Mutating an antibody Fv against ThiS

The target was the thiamine biosynthesis protein ThiS from Pseudomonadota: MPRIAFTTHLEALGPVDPTPYAARTVDELLKAVAADYPRITAYVLDDQRRVRKHIAIFVDDVMQPRETALATLLDDDSEVYVMQALSGG

The starting Fv, with heavy (HC) and light (LC) chains each numbered sequentially, was: VH: EVQLVESGGGLVKPGGSLRLSCAASGFTLGEYDMHWVRQTPEKRLEWVATIFAFEDTTYFPDSVKGRFTISRDNAKNSLYLQMNSLRAEDTAVYYCARGFSYEYSRGYYDLDVWGQGTTVTVSS VL: DIVMTQTPLSLSVTPGQPASISCKSSQRVQNKDGNNYLNWYLQKPGQSPQLLIYYASNRYSGVPDRFSGSGSGTDFTLKISRVEAEDVGVYYCMQDWSEEYTFGGGTKVEIK

The two are predicted to dock like this:
Amino acid sequence: MPRIAFTTHLEALGPVDPTPYAARTVDELLKAVAADYPRITAYVLDDQRRVRKHIAIFVDDVMQPRETALATLLDDDSEVYVMQALSGG
Amino acid sequence: EVQLVESGGGLVKPGGSLRLSCAASGFTLGEYDMHWVRQTPEKRLEWVATIFAFEDTTYFPDSVKGRFTISRDNAKNSLYLQMNSLRAEDTAVYYCARGFSYEYSRGYYDLDVWGQGTTVTVSS
Amino acid sequence: DIVMTQTPLSLSVTPGQPASISCKSSQRVQNKDGNNYLNWYLQKPGQSPQLLIYYASNRYSGVPDRFSGSGSGTDFTLKISRVEAEDVGVYYCMQDWSEEYTFGGGTKVEIK
Repeated sequence: MPRIAFTTHLEALGPVDPTPYAARTVDELLKAVAADYPRITAYVLDDQRRVRKHIAIFVDDVMQPRETALATLLDDDSEVYVMQALSGG
Repeated sequence: EVQLVESGGGLVKPGGSLRLSCAASGFTLGEYDMHWVRQTPEKRLEWVATIFAFEDTTYFPDSVKGRFTISRDNAKNSLYLQMNSLRAEDTAVYYCARGFSYEYSRGYYDLDVWGQGTTVTVSS
Repeated sequence: DIVMTQTPLSLSVTPGQPASISCKSSQRVQNKDGNNYLNWYLQKPGQSPQLLIYYASNRYSGVPDRFSGSGSGTDFTLKISRVEAEDVGVYYCMQDWSEEYTFGGGTKVEIK
């Protein structure tokens, strides 16, 4: 199962230790996390279900583009990391 | 000191519109989730709108969705509630309130700062 | 919607005596790490609400230690170990488990 961890700055929103969830995409992974951490959807995704500008999602140390991040395929060895993106301006 | 000050309340007829303002001081409003909460004449507290930090993602309960709009102006450090198609049940004291911050050092507080409230009366 | 039920509706308390207020949610508001998305507010006469307790049991800055919160999952309690005159007002619980915040109906605390 892929693993997900959140930076310590987001510890109220999701797990900070790598936690396994059954998921084939980042989208499925976030839905599975939301069952355990209900606020995660509103803090990570906008009302169009896109990654919010101040959030970065990494899969195997590769930052995912905002428009395609949720569709990123995951395998059993995938490591997903969620953090605040520092200033974009 | 951290402060929120609401204004713009008043008497309005059913079907009318009203715009509420909330001026923030002592903190950067755009770095916090911001909310409007109303208190009915029966003293029930009801959440009515949220705007998220850093972006303009918004949420509303079904009771006001499509009639109310929340916005902010970061340059003026101010929050707004536009209320349209007002009904008698919208009669309340409206508070703006500060929500969650993503900054670790600020803690994990929700609705930790409230304004004094502004009264909206919807009556024929 | 998550329904928050407070009991009692009112309390009349002799100064210096304890008070206890119950709040029950219609569903669990506790995450996998054991954090409870349950807050307590006090509205003193003529004032706006003020935060007392967050995450069910943590006192907000400046809140006296005679206030304590407890409970988990669906059942929560606010206790005042020794009620003082300044504690008079209406107490509300609130869940921020979801984006759709809901409040309890309130508990009025008076001095007798």

None of these antibodies was made or assayed, so every structure and binding effect described is a prediction.

Step 1 combined HC E55S in CDR-H2 with LC W97F and E99L in CDR-L3, and was predicted to be deleterious. In the starting design, HC E55 formed a salt bridge with target R52 and a hydrogen bond to the backbone of target K53, while LC W97 and E99 rested on target P38 and A42, respectively. The mutant could not be placed reliably on the target. Serine cannot keep that salt bridge, but any of the three mutations might have contributed.

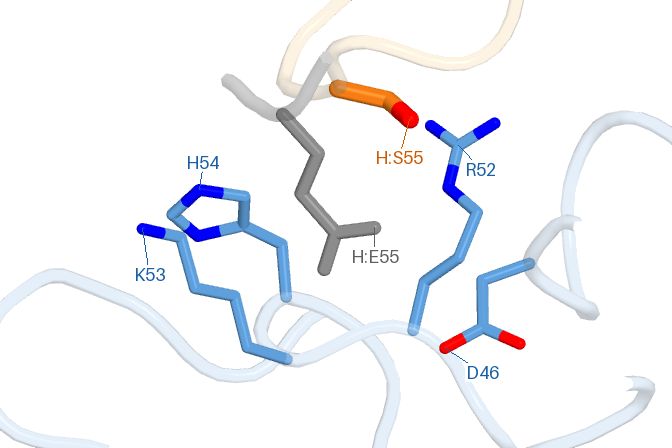
HC E55S near target R52 and K53, with the old side chain gray, the new one orange and target residues blue. Here and below, any dashes link polar atoms that lie close in one sampled model; the discussion ignores those that don't recur across predictions.

Step 2 tried HC E55S and LC W97F alone, and the prediction was again deleterious. The binding mode remained uncertain, so LC E99L was not needed for the damage. Lost charge beside target R52 and a smaller ring against target P38 both remained plausible causes.

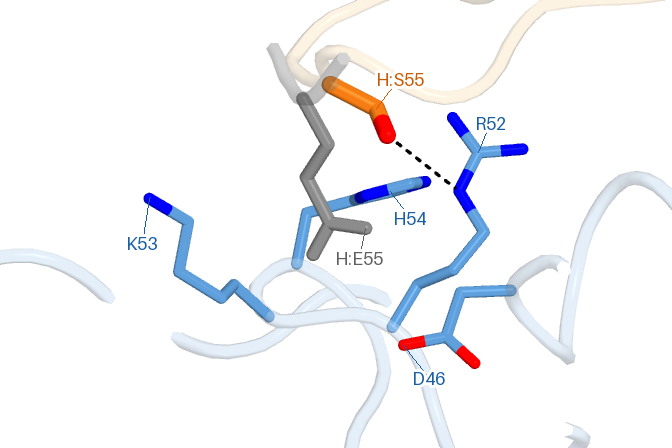
HC E55S with target D46, R52, K53 and H54.

Step 3, HC F52W in CDR-H2 with HC F100I in CDR-H3, was also predicted to be deleterious. Both phenylalanines had lain against target Y43, and HC F52 also met target A42 and R52. No dependable complex emerged. The larger indole may have crowded this patch, though its effect could not be separated from the isoleucine's.

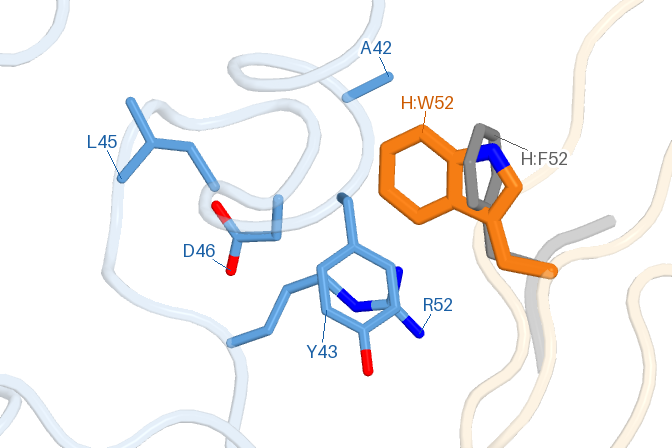
HC F52W beside target A42, Y43 and R52.

Step 4 introduced LC Y37H, Y55F and S98D, one in each light-chain CDR. The set was predicted to be beneficial and became the current lead. LC Y37 had hydrogen-bonded to the backbone of target A12 and leaned on target R39, whereas histidine only grazed them. At LC 55, phenylalanine settled against target A12, which tyrosine had hardly reached, and LC 98 stayed at the fringe of target R39. Elsewhere, HC Y102 exchanged its hydrogen bond to target R52 for a backbone hydrogen bond to target H9. A nonpolar ring suits an alanine methyl, and an acid suits a nearby arginine, but no mutation could be credited individually.

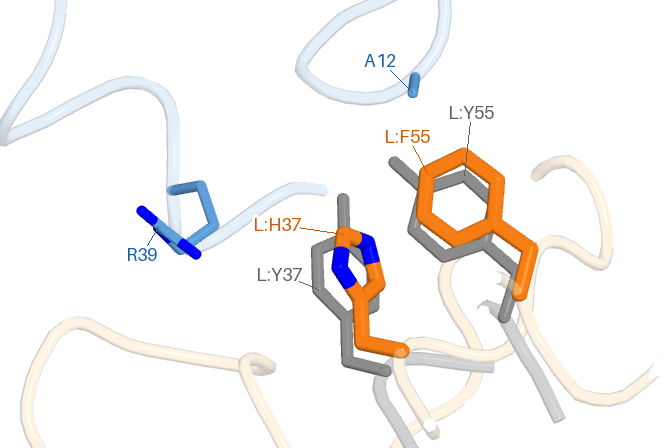
LC Y37H and Y55F with target A12 and R39.

In step 5, HC Y104Q in CDR-H3 together with LC D33I in CDR-L1 and LC F55L in CDR-L2 was predicted to be strongly deleterious. In the current lead, HC Y104 contacted target H9, LC D33 hydrogen-bonded to target Y37, and LC F55 covered target A12. Two rings and a hydrogen-bond acceptor disappeared at once, and without a trustworthy model their costs could not be apportioned.

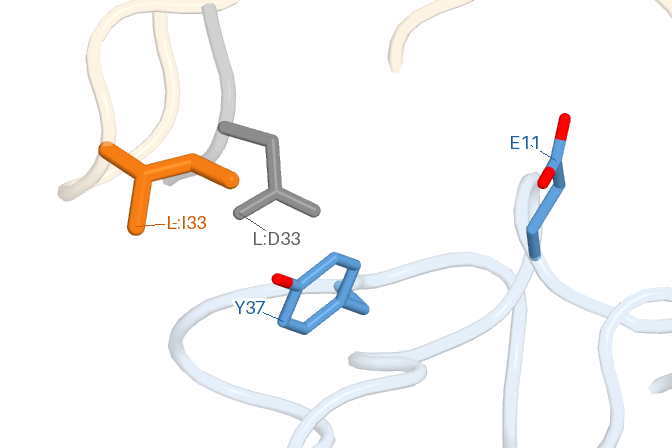
LC D33I near target E11 and Y37.

Step 6 changed CDR-H2 with HC F52Y, F54I and T57D, and the predicted effect was strongly deleterious. HC F52 had touched target A42 and R52, HC F54 target H54 and L86, and HC T57 target D46. The mutant had no well-defined placement. Repulsion between the new aspartate and target D46 was a reasonable suspicion, although both aromatic positions changed too.

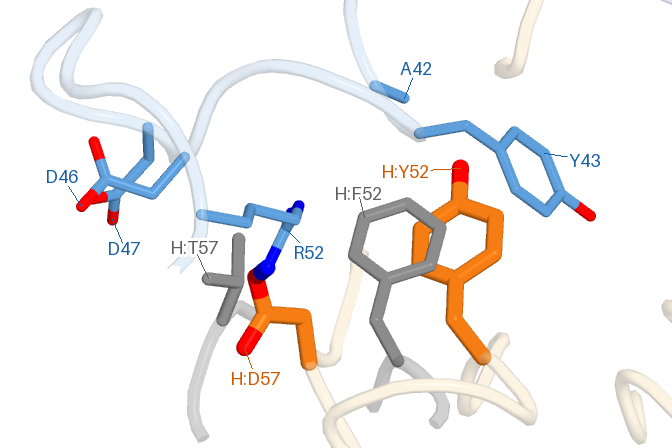
HC F52Y and T57D with target A42, D46 and R52.

Step 7 made the single CDR-L1 mutation LC K32M, which was predicted to be strongly deleterious. The lysine had lain along target D36 and Y37 and formed a salt bridge with the aspartate. Methionine offers similar reach without charge, so the missing ion pair was the likely cause, though the mutant complex was too uncertain to inspect.

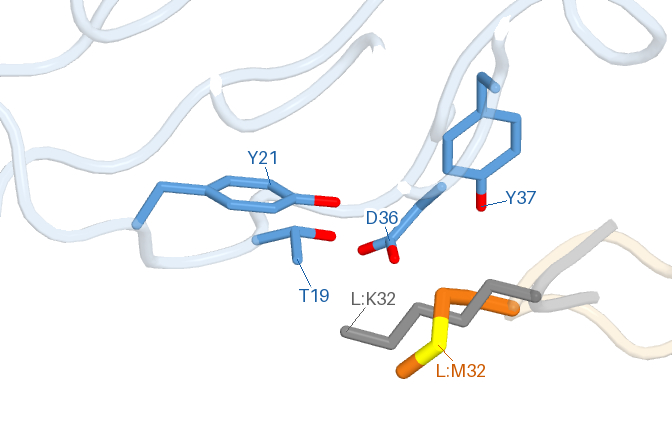
LC K32M beside target D36 and Y37.

Step 8, HC F100Q, was predicted to be neutral and was not kept. The phenylalanine had pressed against target R39, while glutamine only brushed target L13 and R39, and HC Y102 lost its backbone hydrogen bond to target H9. Apparently the ring was dispensable in this background.

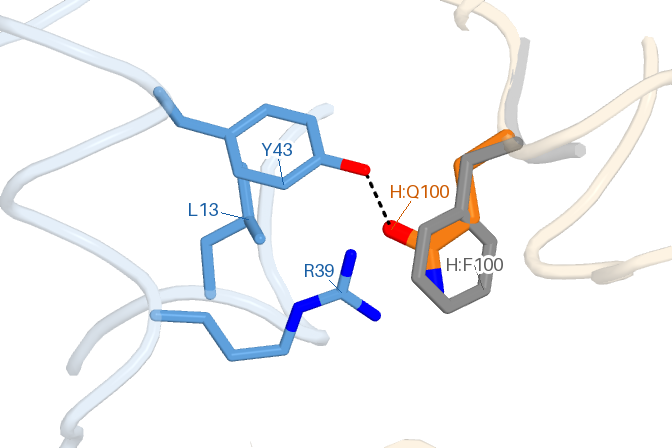
HC F100Q among target L13, R39 and Y43.

Step 9 paired HC F100P with LC D98Y and was predicted to be strongly deleterious. Both original residues bordered target R39, the aspartate only loosely, and the mutant gave no credible complex. Proline could have distorted CDR-H3, but the tyrosine was equally open to suspicion.

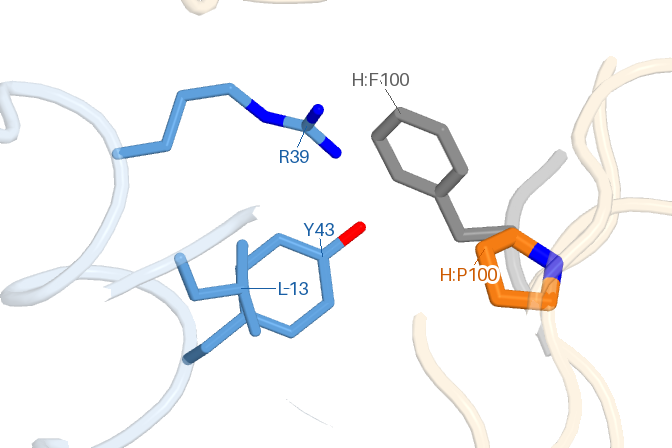
HC F100P with target L13, R39 and Y43.

Step 10 isolated LC D98Y, and this too was predicted to be strongly deleterious. The tyrosine alone therefore sufficed to unsettle the modelled complex, leaving the proline's effect unknown. The aspartate's marginal contact with target R39 did not explain so large a change. Longer-range attraction to the arginine, or limited room for a ring in CDR-L3, might have mattered.

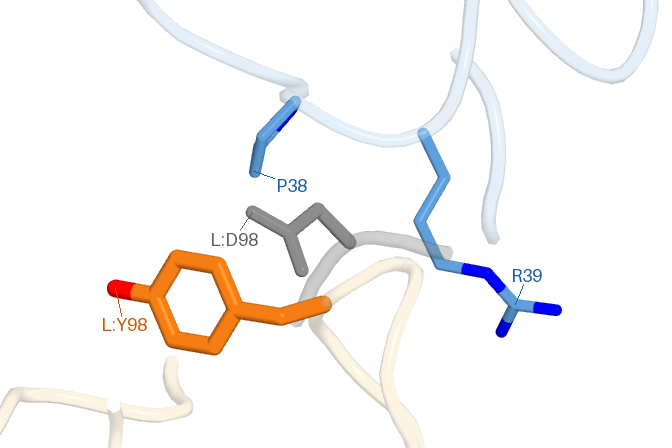
LC D98Y near target P38 and R39.

Step 11 brought together HC T57I and LC E99L. The pair was predicted to be beneficial, and both entered the current lead. Isoleucine kept the threonine's contact with target D46 and also reached target R52, while leucine kept the glutamate's contact with target A42 and added target R39. Both may have exploited the aliphatic stems of these arginines, though neither was tested alone. HC D33 in CDR-H1 gained a salt bridge with target R39 and contact with target Y43, and HC Y102 moved its backbone hydrogen bond from target H9 to Q84. In exchange, HC F52 left target R52, and LC D33 lost a hydrogen bond to target Y37.

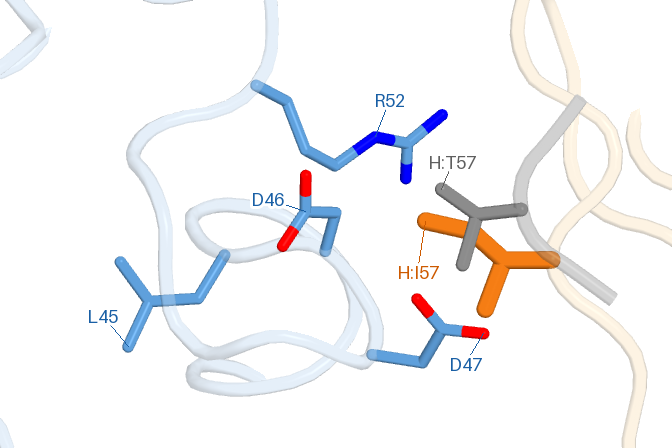
HC T57I beside target D46 and R52.

In step 12, the CDR-H1 charge reversal HC E31R was predicted to be neutral. Neither side chain made lasting contact with the target, which probably explained the indifference, and the current lead kept its glutamate.

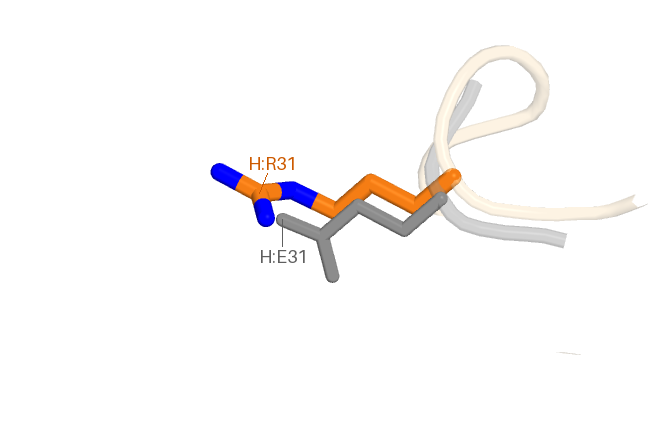
HC E31R, with no target residue close enough to be drawn.

Step 13 tried HC Y104L, for another neutral prediction. Leucine lay against target H9 as tyrosine had, suggesting that this contact needed neither the aromatic ring nor the hydroxyl. The mutation was not carried forward.

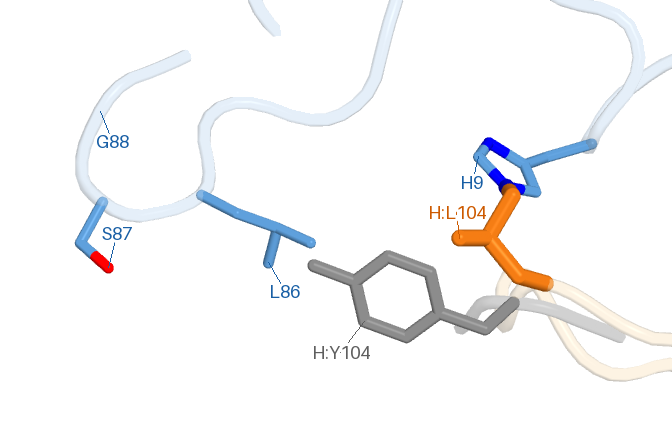
HC Y104L with target H9 and L86.

Step 14, HC A53N in CDR-H2, was predicted to be deleterious. Alanine had made a backbone hydrogen bond to target R52, whereas asparagine lost it and merely skimmed target Y43. Hydrogen bonds in the current lead from HC Y102 to target Q84 and from LC H37 to the backbone of target A12 also vanished. Losses on both chains suggested that the larger side chain had shifted how the Fv sat.

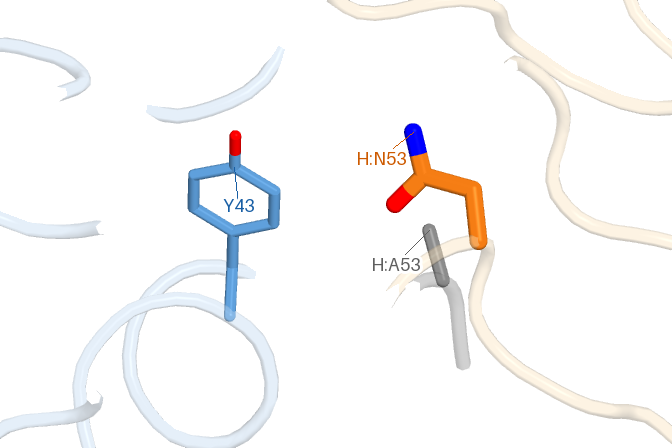
HC A53N near target Y43.

Step 15 repeated LC K32M on the updated current lead, where it was predicted to be deleterious, though less severely than before. This time the complex was interpretable: methionine preserved the packing against target D36 and Y37 but lacked the salt bridge. The HC D33 salt bridge to target R39 went too, along with backbone hydrogen bonds from HC Y102 to target Q84 and from LC D33 to target Y37. Both backgrounds thus pointed to the lysine's charge as the important feature.

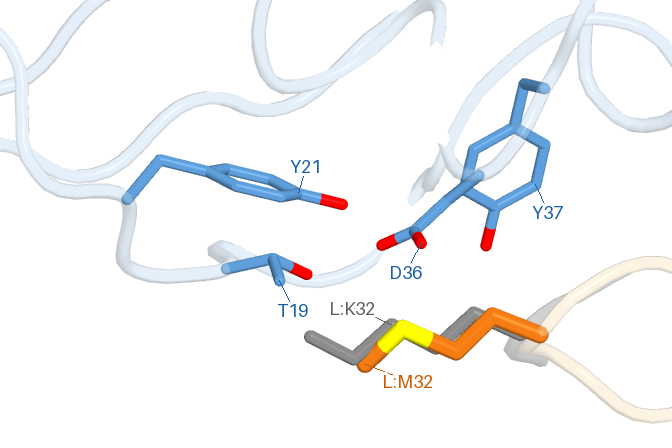
LC K32M with target T19, Y21, D36 and Y37.

Step 16, HC F52L, was predicted to be beneficial and joined the current lead. Phenylalanine had contacted target A42 and Y43, whereas leucine contacted target A42 and R52. The gain came despite HC E55 losing its hydrogen bond to the backbone of target K53 and LC L99 slipping off target A42. A smaller, branched hydrophobe may simply have fitted better, consistent with the setbacks involving tryptophan and tyrosine here, although those included other mutations.

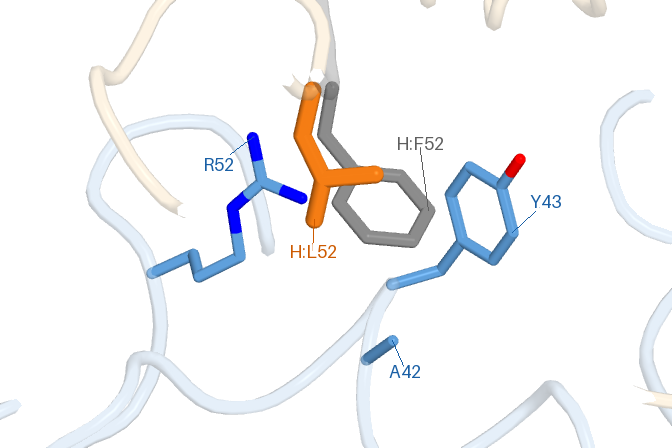
HC F52L among target A42, Y43 and R52.

Step 17 combined HC D33R, HC F100Q and LC D98W, with a strongly deleterious predicted effect. HC D33 had paired with target R39 and hydrogen-bonded to target Y43, HC F100 had nestled among target L13, R39 and Y43, and LC D98 had lightly touched target P38 and R39. No reliable arrangement was found for the mutant. An arginine facing target R39 would be expected to repel it, but a large ring at LC 98 had already been harmful alone, and glutamine's earlier neutrality need not have carried over.

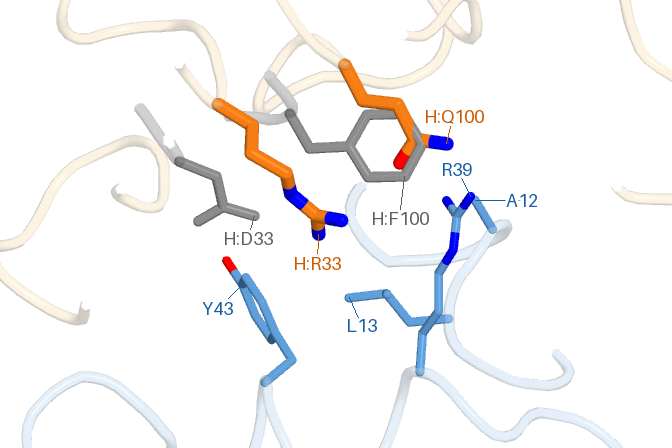
HC D33R and F100Q with target L13, R39 and Y43.

In step 18, LC Y101W in CDR-L3 was predicted to be deleterious. Tryptophan stayed against target R39 but lost the tyrosine's hydrogen bond to it, and the salt bridge from HC D33 to that arginine also broke. HC E55 regained its bond to the target K53 backbone and LC L99 its contact with target A42, apparently without making up for the losses around the arginine.

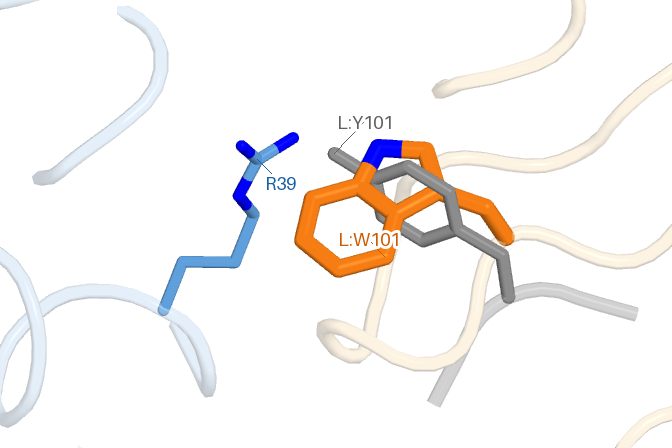
LC Y101W beside target R39.

The best design overall came from step 16 and carried HC F52L and T57I with LC Y37H, Y55F, S98D and E99L. It was predicted to be far better than the start, with moderate confidence in its modelled interface. Its sequence was: VH: EVQLVESGGGLVKPGGSLRLSCAASGFTLGEYDMHWVRQTPEKRLEWVATILAFEDITYFPDSVKGRFTISRDNAKNSLYLQMNSLRAEDTAVYYCARGFSYEYSRGYYDLDVWGQGTTVTVSS VL: DIVMTQTPLSLSVTPGQPASISCKSSQRVQNKDGNNHLNWYLQKPGQSPQLLIYFASNRYSGVPDRFSGSGSGTDFTLKISRVEAEDVGVYYCMQDWDLEYTFGGGTKVEIK

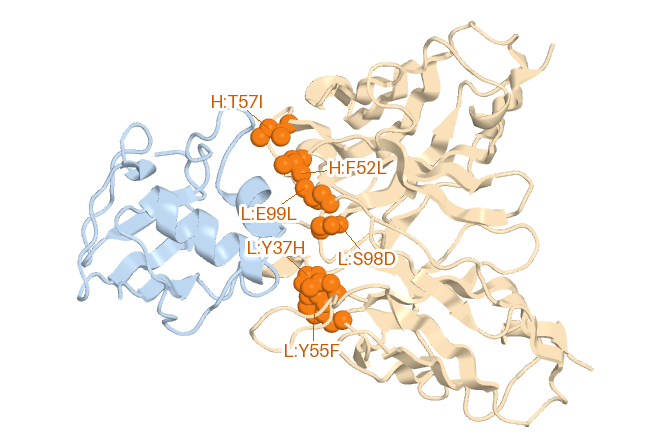
The whole final complex, with the target pale blue, the binder pale orange and side chains that differ from the start as orange spheres.

The predictions favored a binder that surrounded target R39 with acids at HC 33, HC 110 and LC 96 and a hydrogen-bonding tyrosine at LC 101, while offering target D36 a lysine at LC 32. Around target A42, D46 and R52, they favored aliphatic side chains at HC 52 and 57 and a small residue at HC 53, with glutamate retained at HC 55. Histidine at LC 37 and phenylalanine at LC 55 against target A12, and aspartate and leucine at LC 98 and 99, were favored as parts of combinations. HC 31, 100 and 104 each tolerated a substitution. The changes to avoid were removing the charge at LC 32, enlarging HC 53, and placing a large ring at LC 98 or tryptophan at LC 101, along with, less certainly, setting like charges against target R39 or D46.